Design review of a minibinder against chymotrypsin inhibitor-2

The target is chymotrypsin inhibitor-2 from Pooideae grasses: MSSVKKKPEGGNTDAAHHHSQKTEWPELVGKSVEEARKVILQDKPEARIIVLPLGTIVTMEYRIDRVRLFVDRLNTIAQVPRVG

The starting design is a 93-residue minibinder: GYEVSDRQAKAMVRLIEKLYEEMKRQGIDNVIVMFDPNSAFVSKEGVKEMRKILKAGPRNFRKYASYYDQEILLKLLEAAVERDRSLEISFNQ

A model of the two together, with the target as the first chain:
Amino acid sequence: MSSVKKKPEGGNTDAAHHHSQKTEWPELVGKSVEEARKVILQDKPEARIIVLPLGTIVTMEYRIDRVRLFVDRLNTIAQVPRVG
Amino acid sequence: GYEVSDRQAKAMVRLIEKLYEEMKRQGIDNVIVMFDPNSAFVSKEGVKEMRKILKAGPRNFRKYASYYDQEILLKLLEAAVERDRSLEISFNQ
Repeated sequence: MSSVKKKPEGGNTDAAHHHSQKTEWPELVGKSVEEARKVILQDKPEARIIVLPLGTIVTMEYRIDRVRLFVDRLNTIAQVPRVG
Repeated sequence: GYEVSDRQAKAMVRLIEKLYEEMKRQGIDNVIVMFDPNSAFVSKEGVKEMRKILKAGPRNFRKYASYYDQEILLKLLEAAVERDRSLEISFNQ
């Protein structure tokens, strides 16, 4: 089988679509923004990623395509990223 | 936090743009204000200065935002100043 897509997996696209129900990334706490961006976009290709200092006052609206990343002074993910 | 509609958030981002223009005209340069298509971010230094400017002259901003929308933004700025934090306002298109 010359096609690597026999089991279409790699499945990054399938995993991303299947994981479109994923709404939080606790595994990213302590990671860099660059790593977090990569993982989130693999899981949710439509994500609009917003990087903010931890503690930023935010509006309360829910946005299904948004993932806010709250970072500490070292620019490290300090709070579980979540959709919304 | 505050519930804001997309219309209100867009009005507040426009108001932030005009407040930032006024900050620059006054020579205030110790702040960070950043805009994306669907959001505005204001550093904790920026929220303090924006609050001062808006409170000092709300009439100067009436053509960009109603007094009602100004009051909503002012409440958010005051919350951020009280907590010594930055502010992010965001909306969907």

The site on the target runs from a strand carrying R48, I50, L52 and P53 through a long loop, L54 to D65, and on to R66. It offers hydrophobic side chains, exposed backbone and several charges. The starting binder lays its third strand along the loop, with E88 hydrogen-bonded to the backbone of target I57 and T59. Binder Y2 and V4 meet target M60 and T59 respectively, and binder F41 rests against target L52 and P53.

All structures and outcomes here are computed, with each effect judged by comparing predicted interfaces and nothing measured. Each candidate is built on the current lead, initially the starting design, and compared with it. Mutations are always in the binder.

The first candidate is D6->E, in the first helix, where the aspartate has no consistent contact with the target. The variant is predicted to leave the binder about as able to bind as before. The longer glutamate reaches target R63 and forms a salt bridge, but an exposed ion pair may gain little over the same charges in water. The mutation is not kept.

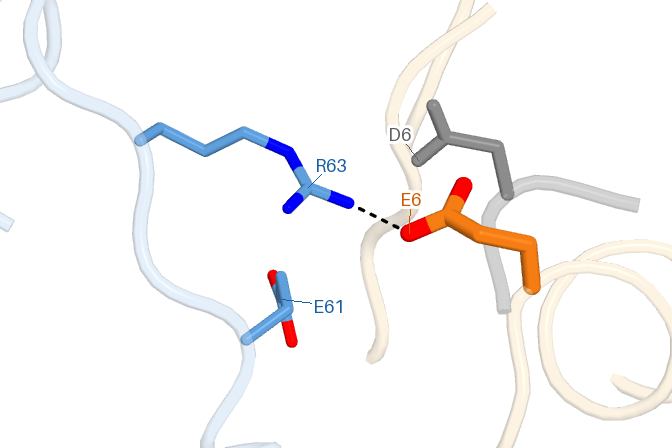
D6->E near target E61 and R63, with the old side chain gray, the new one orange and target residues blue. Here and below, any dashes link polar atoms that lie close in one sampled model; the text counts only contacts that most of the models share.

S86->P changes a loop serine that hydrogen-bonds to target T56 and pairs backbone to backbone with target I57. The predicted effect on binding is an impairment. Proline keeps the I57 pairing and touches target P53 and T56, but the hydrogen bond to T56 is gone. That polar contact may be worth more than the added packing, and the ring may also strain the loop. Serine stays.

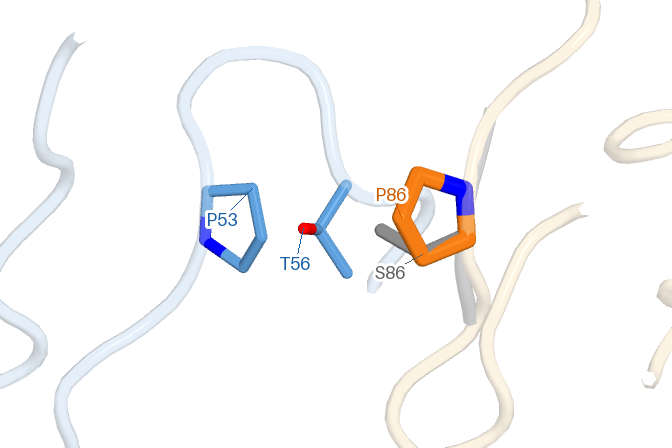
S86->P with target P53 and T56.

E88->Y replaces a third-strand glutamate that lies against target L52, forms a salt bridge with target R68 and bonds to the backbone of I57 and T59. The mutation makes predicted binding stronger. Tyrosine gives up the salt bridge, keeps the backbone pairing and spreads over target I50, L52 and V58. Binder S90 and F91 also gain hydrogen bonds to target R63. An aromatic ring probably covers this hydrophobic patch better than a carboxylate does. This candidate becomes the current lead.

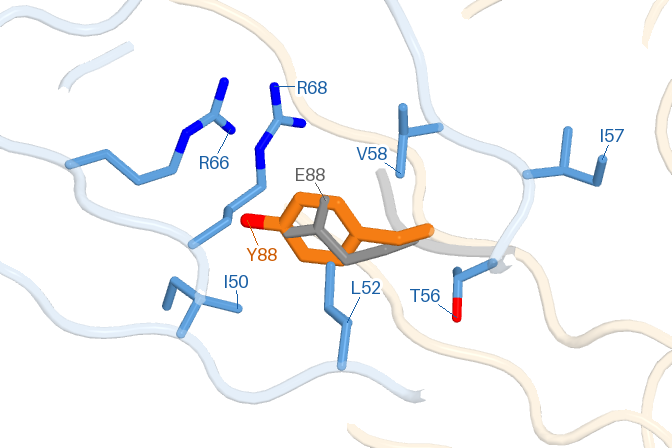
E88->Y among target I50, L52, V58, R68 and their neighbors.

Y88->E and F91->I come together. The tyrosine covers target I50, L52 and V58, while the loop phenylalanine makes a backbone hydrogen bond to target R63. The modelled outcome for binding is a large decline. Glutamate regains the R68 salt bridge but loses I50 and V58. I91 only grazes R63, and binder S90 loses its bond to that arginine, though binder N38 now touches target R48. Undoing the previous gain likely explains part of the drop, and F91->I may add to it. Neither is kept.

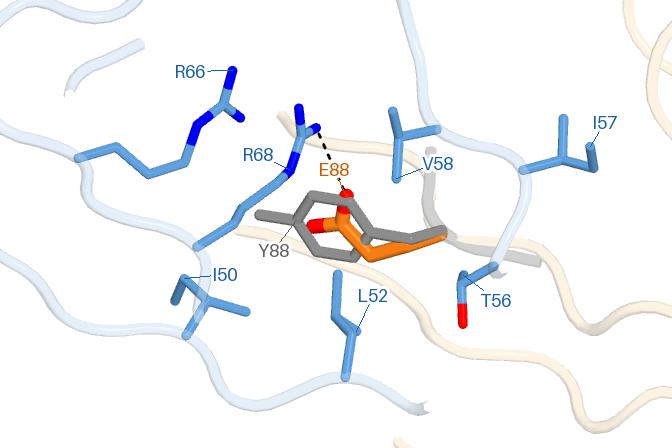
Y88->E with target I50, L52, V58, R68 and nearby residues.

The next candidate pairs R85->K with S90->D. The loop arginine touches target G55 and hydrogen-bonds to the backbone of L54. The strand serine bonds to target E61, R63 and R66 and, through a backbone contact, to T59. For this pair, predicted binding is much higher. D90 forms salt bridges with target R48, R63 and R66 and a backbone hydrogen bond to R63, while K85 retains only the G55 contact. A carboxylate amid clustered arginines is the likeliest source of the gain, despite the like charge of target E61 nearby, although neither mutation is tested alone.

The surrounding contacts shift too. Binder D6 gains a salt bridge to target R63, binder E3 meets target M60, and binder L76 meets target T59. Binder Y2 lets go of target I57 and V58, and binder Y88 also leaves V58. Both mutations join Y88 in the current lead.

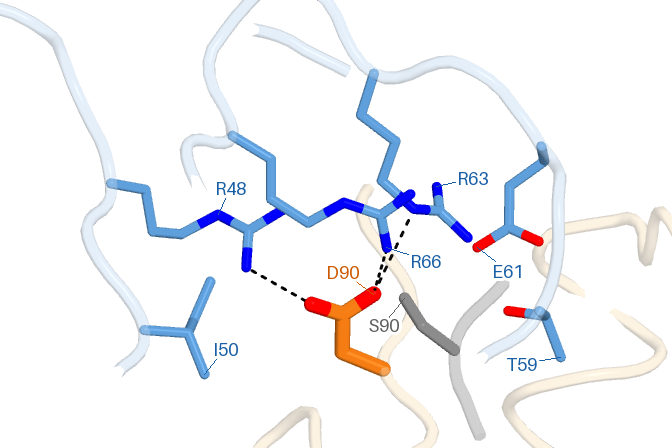
S90->D among target R48, E61, R63, R66 and their neighbors.

P58->R and N92->P alter a third-helix proline with no lasting target contact and a loop asparagine that leans on target R63. The variant is expected to bind about as well as the current lead. R58 likewise finds no stable partner, and P92 still leans on R63, which suggests that this contact does not need the asparagine amide. Neither is adopted.

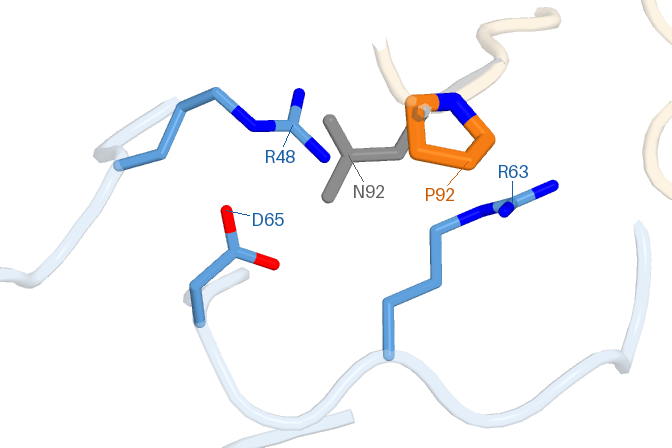
N92->P beside target R48, R63 and D65.

V4->L enlarges a residue in the binder's N-terminal loop that rests on target T59. The prediction is a probable wash. Leucine keeps that contact and adds a backbone hydrogen bond to target E61, without apparent benefit. Either aliphatic side chain seems sufficient to cover the threonine, and valine stays.

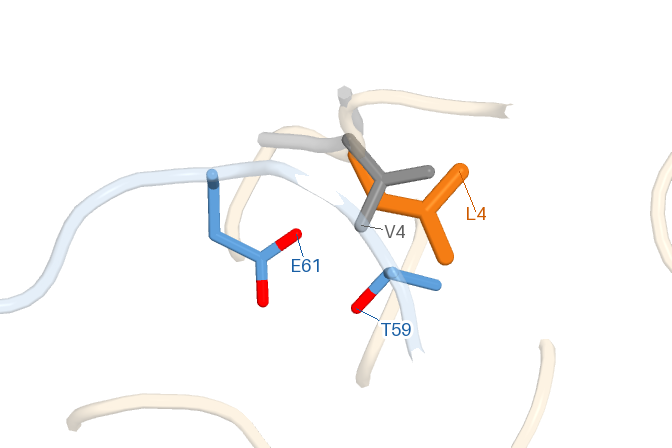
V4->L with target T59 and E61.

Y2->V is combined with D6->E. The tyrosine pairs backbone to backbone with target M60, and the aspartate now has its salt bridge to target R63. Together the mutations make no appreciable difference to predicted binding. Both interactions survive, plausibly because the first needs no particular side chain and either acid can supply the second. The current lead is unchanged.

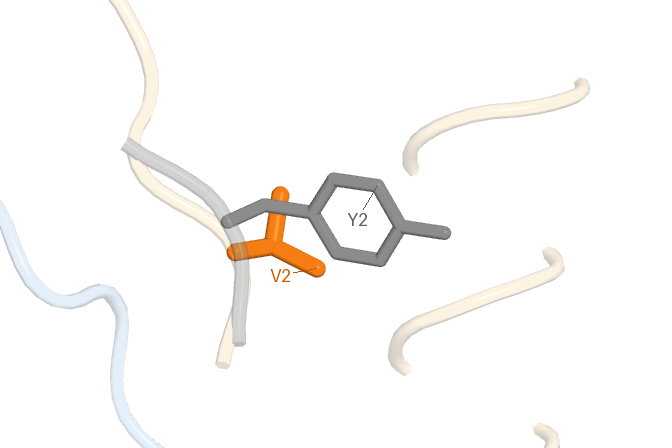
Y2->V, with the old binder laid onto the new pose and no target residue close enough to draw.

E3->L changes a loop glutamate that lies against target M60 and E61. The computed outcome is essentially no change in binding. Leucine touches only E61, and binder D90 picks up some packing against target R66. Removing an acid from beside E61 might seem helpful, but these charges may be too well solvated to matter. The mutation is set aside.

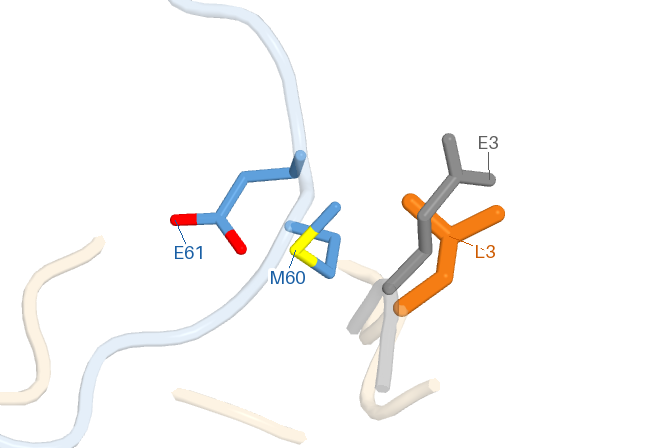
E3->L next to target M60 and E61.

E3->Y puts an aromatic ring in place of the same glutamate, next to target M60 and E61. For this candidate, predicted binding is steady. Tyrosine keeps both contacts. With acidic, aliphatic and aromatic residues faring alike, position 3 looks like a permissive edge of the interface. Glutamate remains.

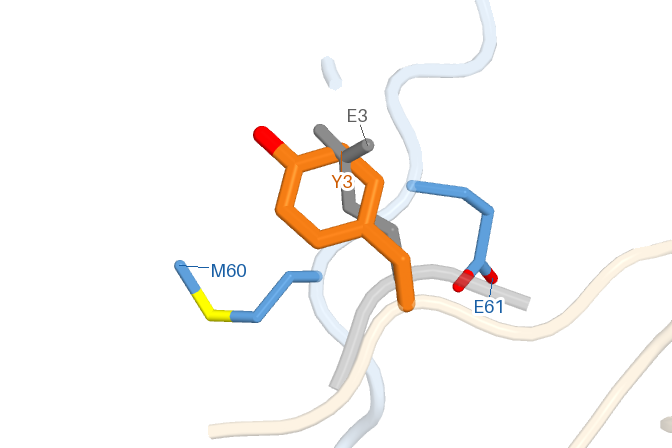
E3->Y next to target M60 and E61.

F41->Y and Y88->R change two neighboring aromatics. F41, on the second strand, covers target L52 and P53, while Y88 covers target I50 and L52 and pairs with the I57 backbone. The variant is predicted to be far less able to bind. Y41 loses P53, whereas R88 keeps the tyrosine's contacts and adds backbone pairing with target T59. Binder K85, I89 and D90 gain contacts along the target loop, but binder E3 loses M60, L76 loses T59 and D90 loses its backbone bond to R63.

The contacts alone do not explain so large a fall. A positive charge over a hydrophobic patch near the target's arginines is a plausible cause, but the added hydroxyl at position 41 could also contribute. Both mutations are dropped.

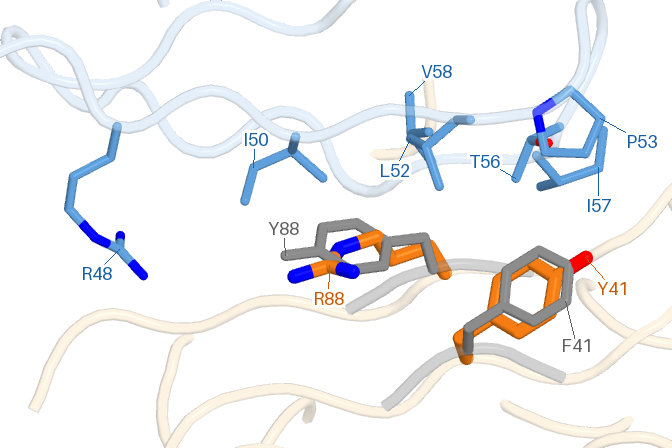
Y88->R and F41->Y with target R48, I50, L52, P53 and nearby loop residues.

L76->K and S86->N replace a fourth-helix leucine that touches target T59 and the serine that bonds to target T56 and I57. The predicted result is a severe impairment. The complex has no reliable modelled arrangement, so new contacts cannot be read. Lysine may bring a charge into a packed spot, or asparagine may fit poorly where serine sits, and the two effects cannot be separated. Neither goes forward.

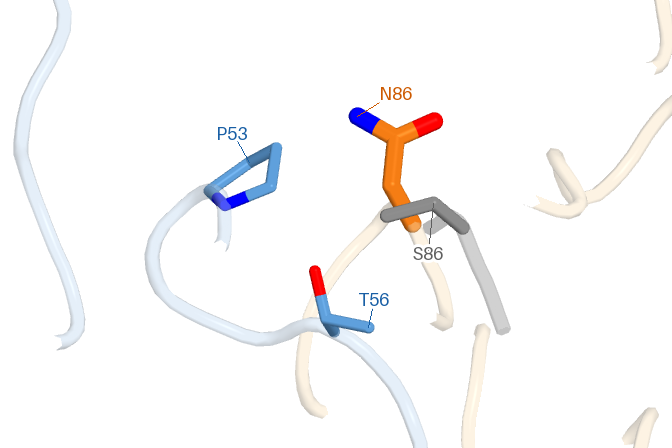
S86->N near target P53 and T56, with the variant laid onto the earlier design's pose.

Y2->F and Y88->F remove the hydroxyl from both tyrosines. Y2 pairs with the backbone of target M60, and Y88 covers target I50 and L52 while pairing with I57. The mutations leave predicted binding about the same. The phenylalanines preserve all these contacts, suggesting that the ring is what counts at position 88 and that neither hydroxyl is needed. The current lead keeps its tyrosines.

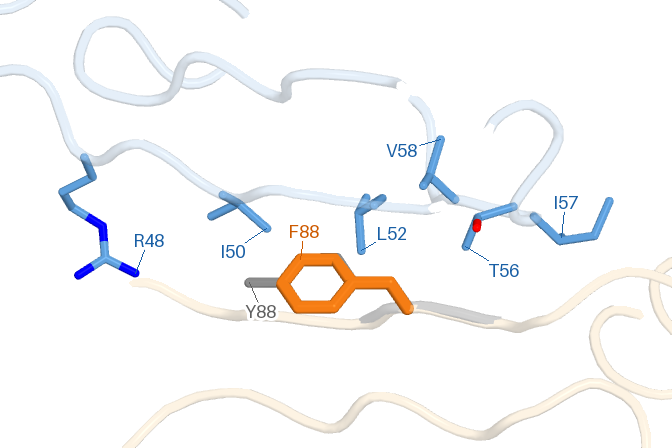
Y88->F with target I50, L52, I57 and surrounding residues.

E71->K reverses a charge on the fourth helix, at a residue with no regular target contact. The expected outcome is no real change in binding. Lysine makes no regular contact either, so the position is probably too remote for its charge to matter. It is not carried forward.

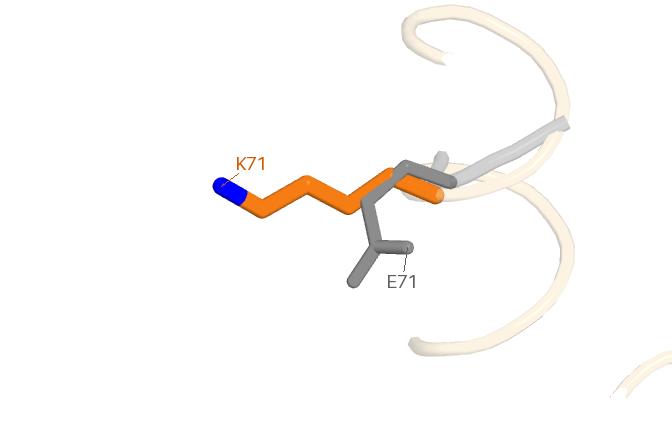
E71->K, with no target residue near enough to be drawn.

K85->P replaces the loop lysine that rests against target G55. For this mutation, predicted binding is much lower. The model cannot place the binder with confidence. Since arginine and lysine both allow a docked complex, the likely trouble is that proline restricts the backbone just ahead of S86 and the paired strand. Lysine stays.

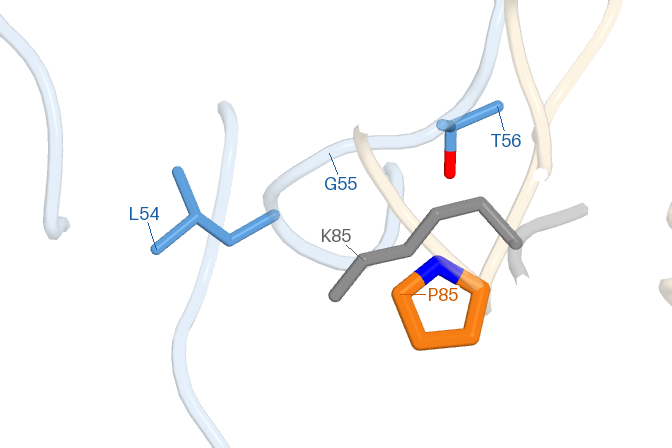
K85->P by target L54, G55 and T56, with the variant laid onto the earlier design's pose.

A80->M lengthens a fourth-helix alanine that touches target I57. The variant is predicted to leave the binder much less able to bind. No trustworthy pose emerges. Alanine already reaches I57, so methionine probably has no room and either crowds the target loop or disturbs the binder's own packing. Alanine is retained.

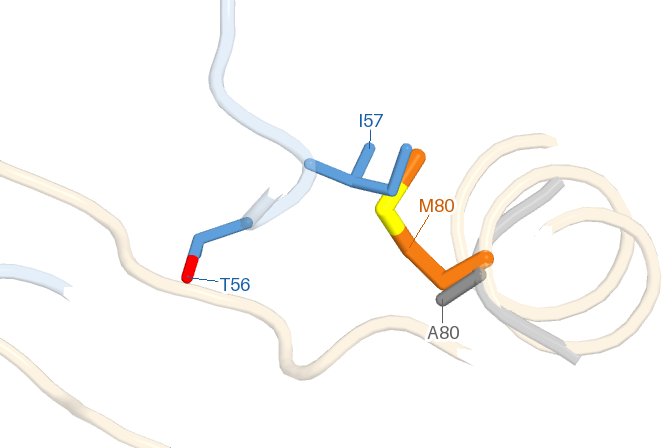
A80->M beside target T56 and I57, with the variant laid onto the earlier design's pose.

A80->I is combined with Y88->F, changing the alanine against target I57 and the tyrosine over target I50 and L52. The prediction is a major impairment, and the binder's placement is again uncertain. Y88->F is tolerated alongside Y2->F, so isoleucine is the likelier cause. Read with A80->M, this suggests that position 80 has little space for either a branched or a flexible larger side chain. Neither mutation is kept.

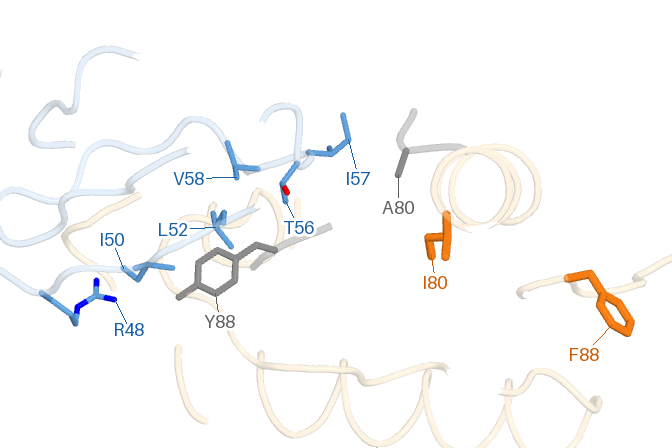
Y88->F and A80->I with target I50, L52, I57 and their neighbors, the variant laid onto the earlier design's pose.

The best design overall carries R85->K, E88->Y and S90->D. It has a confidently modelled interface and is predicted to bind far better than the starting design. Its sequence is: GYEVSDRQAKAMVRLIEKLYEEMKRQGIDNVIVMFDPNSAFVSKEGVKEMRKILKAGPRNFRKYASYYDQEILLKLLEAAVERDKSLYIDFNQ

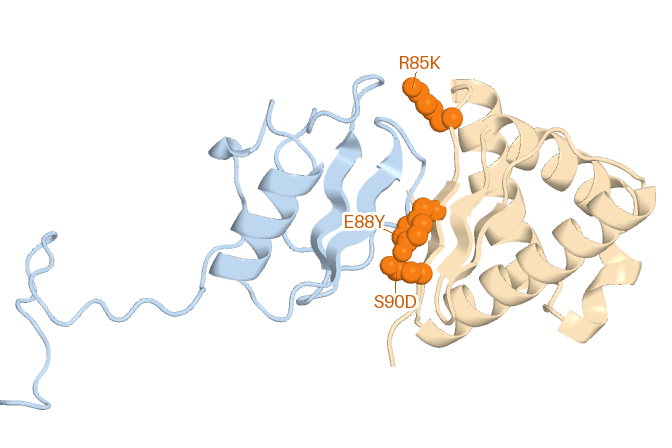
The final complex, with the target pale blue, the binder pale orange and the side chains that differ from the start as orange spheres.

The predictions favor a binder that pairs its backbone with the target loop at I57 and M60 and matches both the hydrophobic and the basic patch alongside. Binder position 88 does best with an aromatic ring over target I50 and L52, with F41 covering target L52 and P53. Position 90 appears to want an aspartate among target R48, R63 and R66, though that evidence is shared with R85->K. Serine at 86 supplies the hydrogen bond to target T56. Around target I57 and T59, the favored arrangement is a small alanine at 80 with leucines at 76 and 87, the last of these never varied.

The predictions argue against proline at 85 or 86 and against bulk at 80. Charge at 88 also looks unfavorable, while the paired changes leave F41->Y, L76->K, S86->N and F91->I suspect. Binder positions 2, 3, 4, 6, 58, 71 and 92 accept the substitutions tried with no predicted gain, even where a new salt bridge or hydrogen bond appears.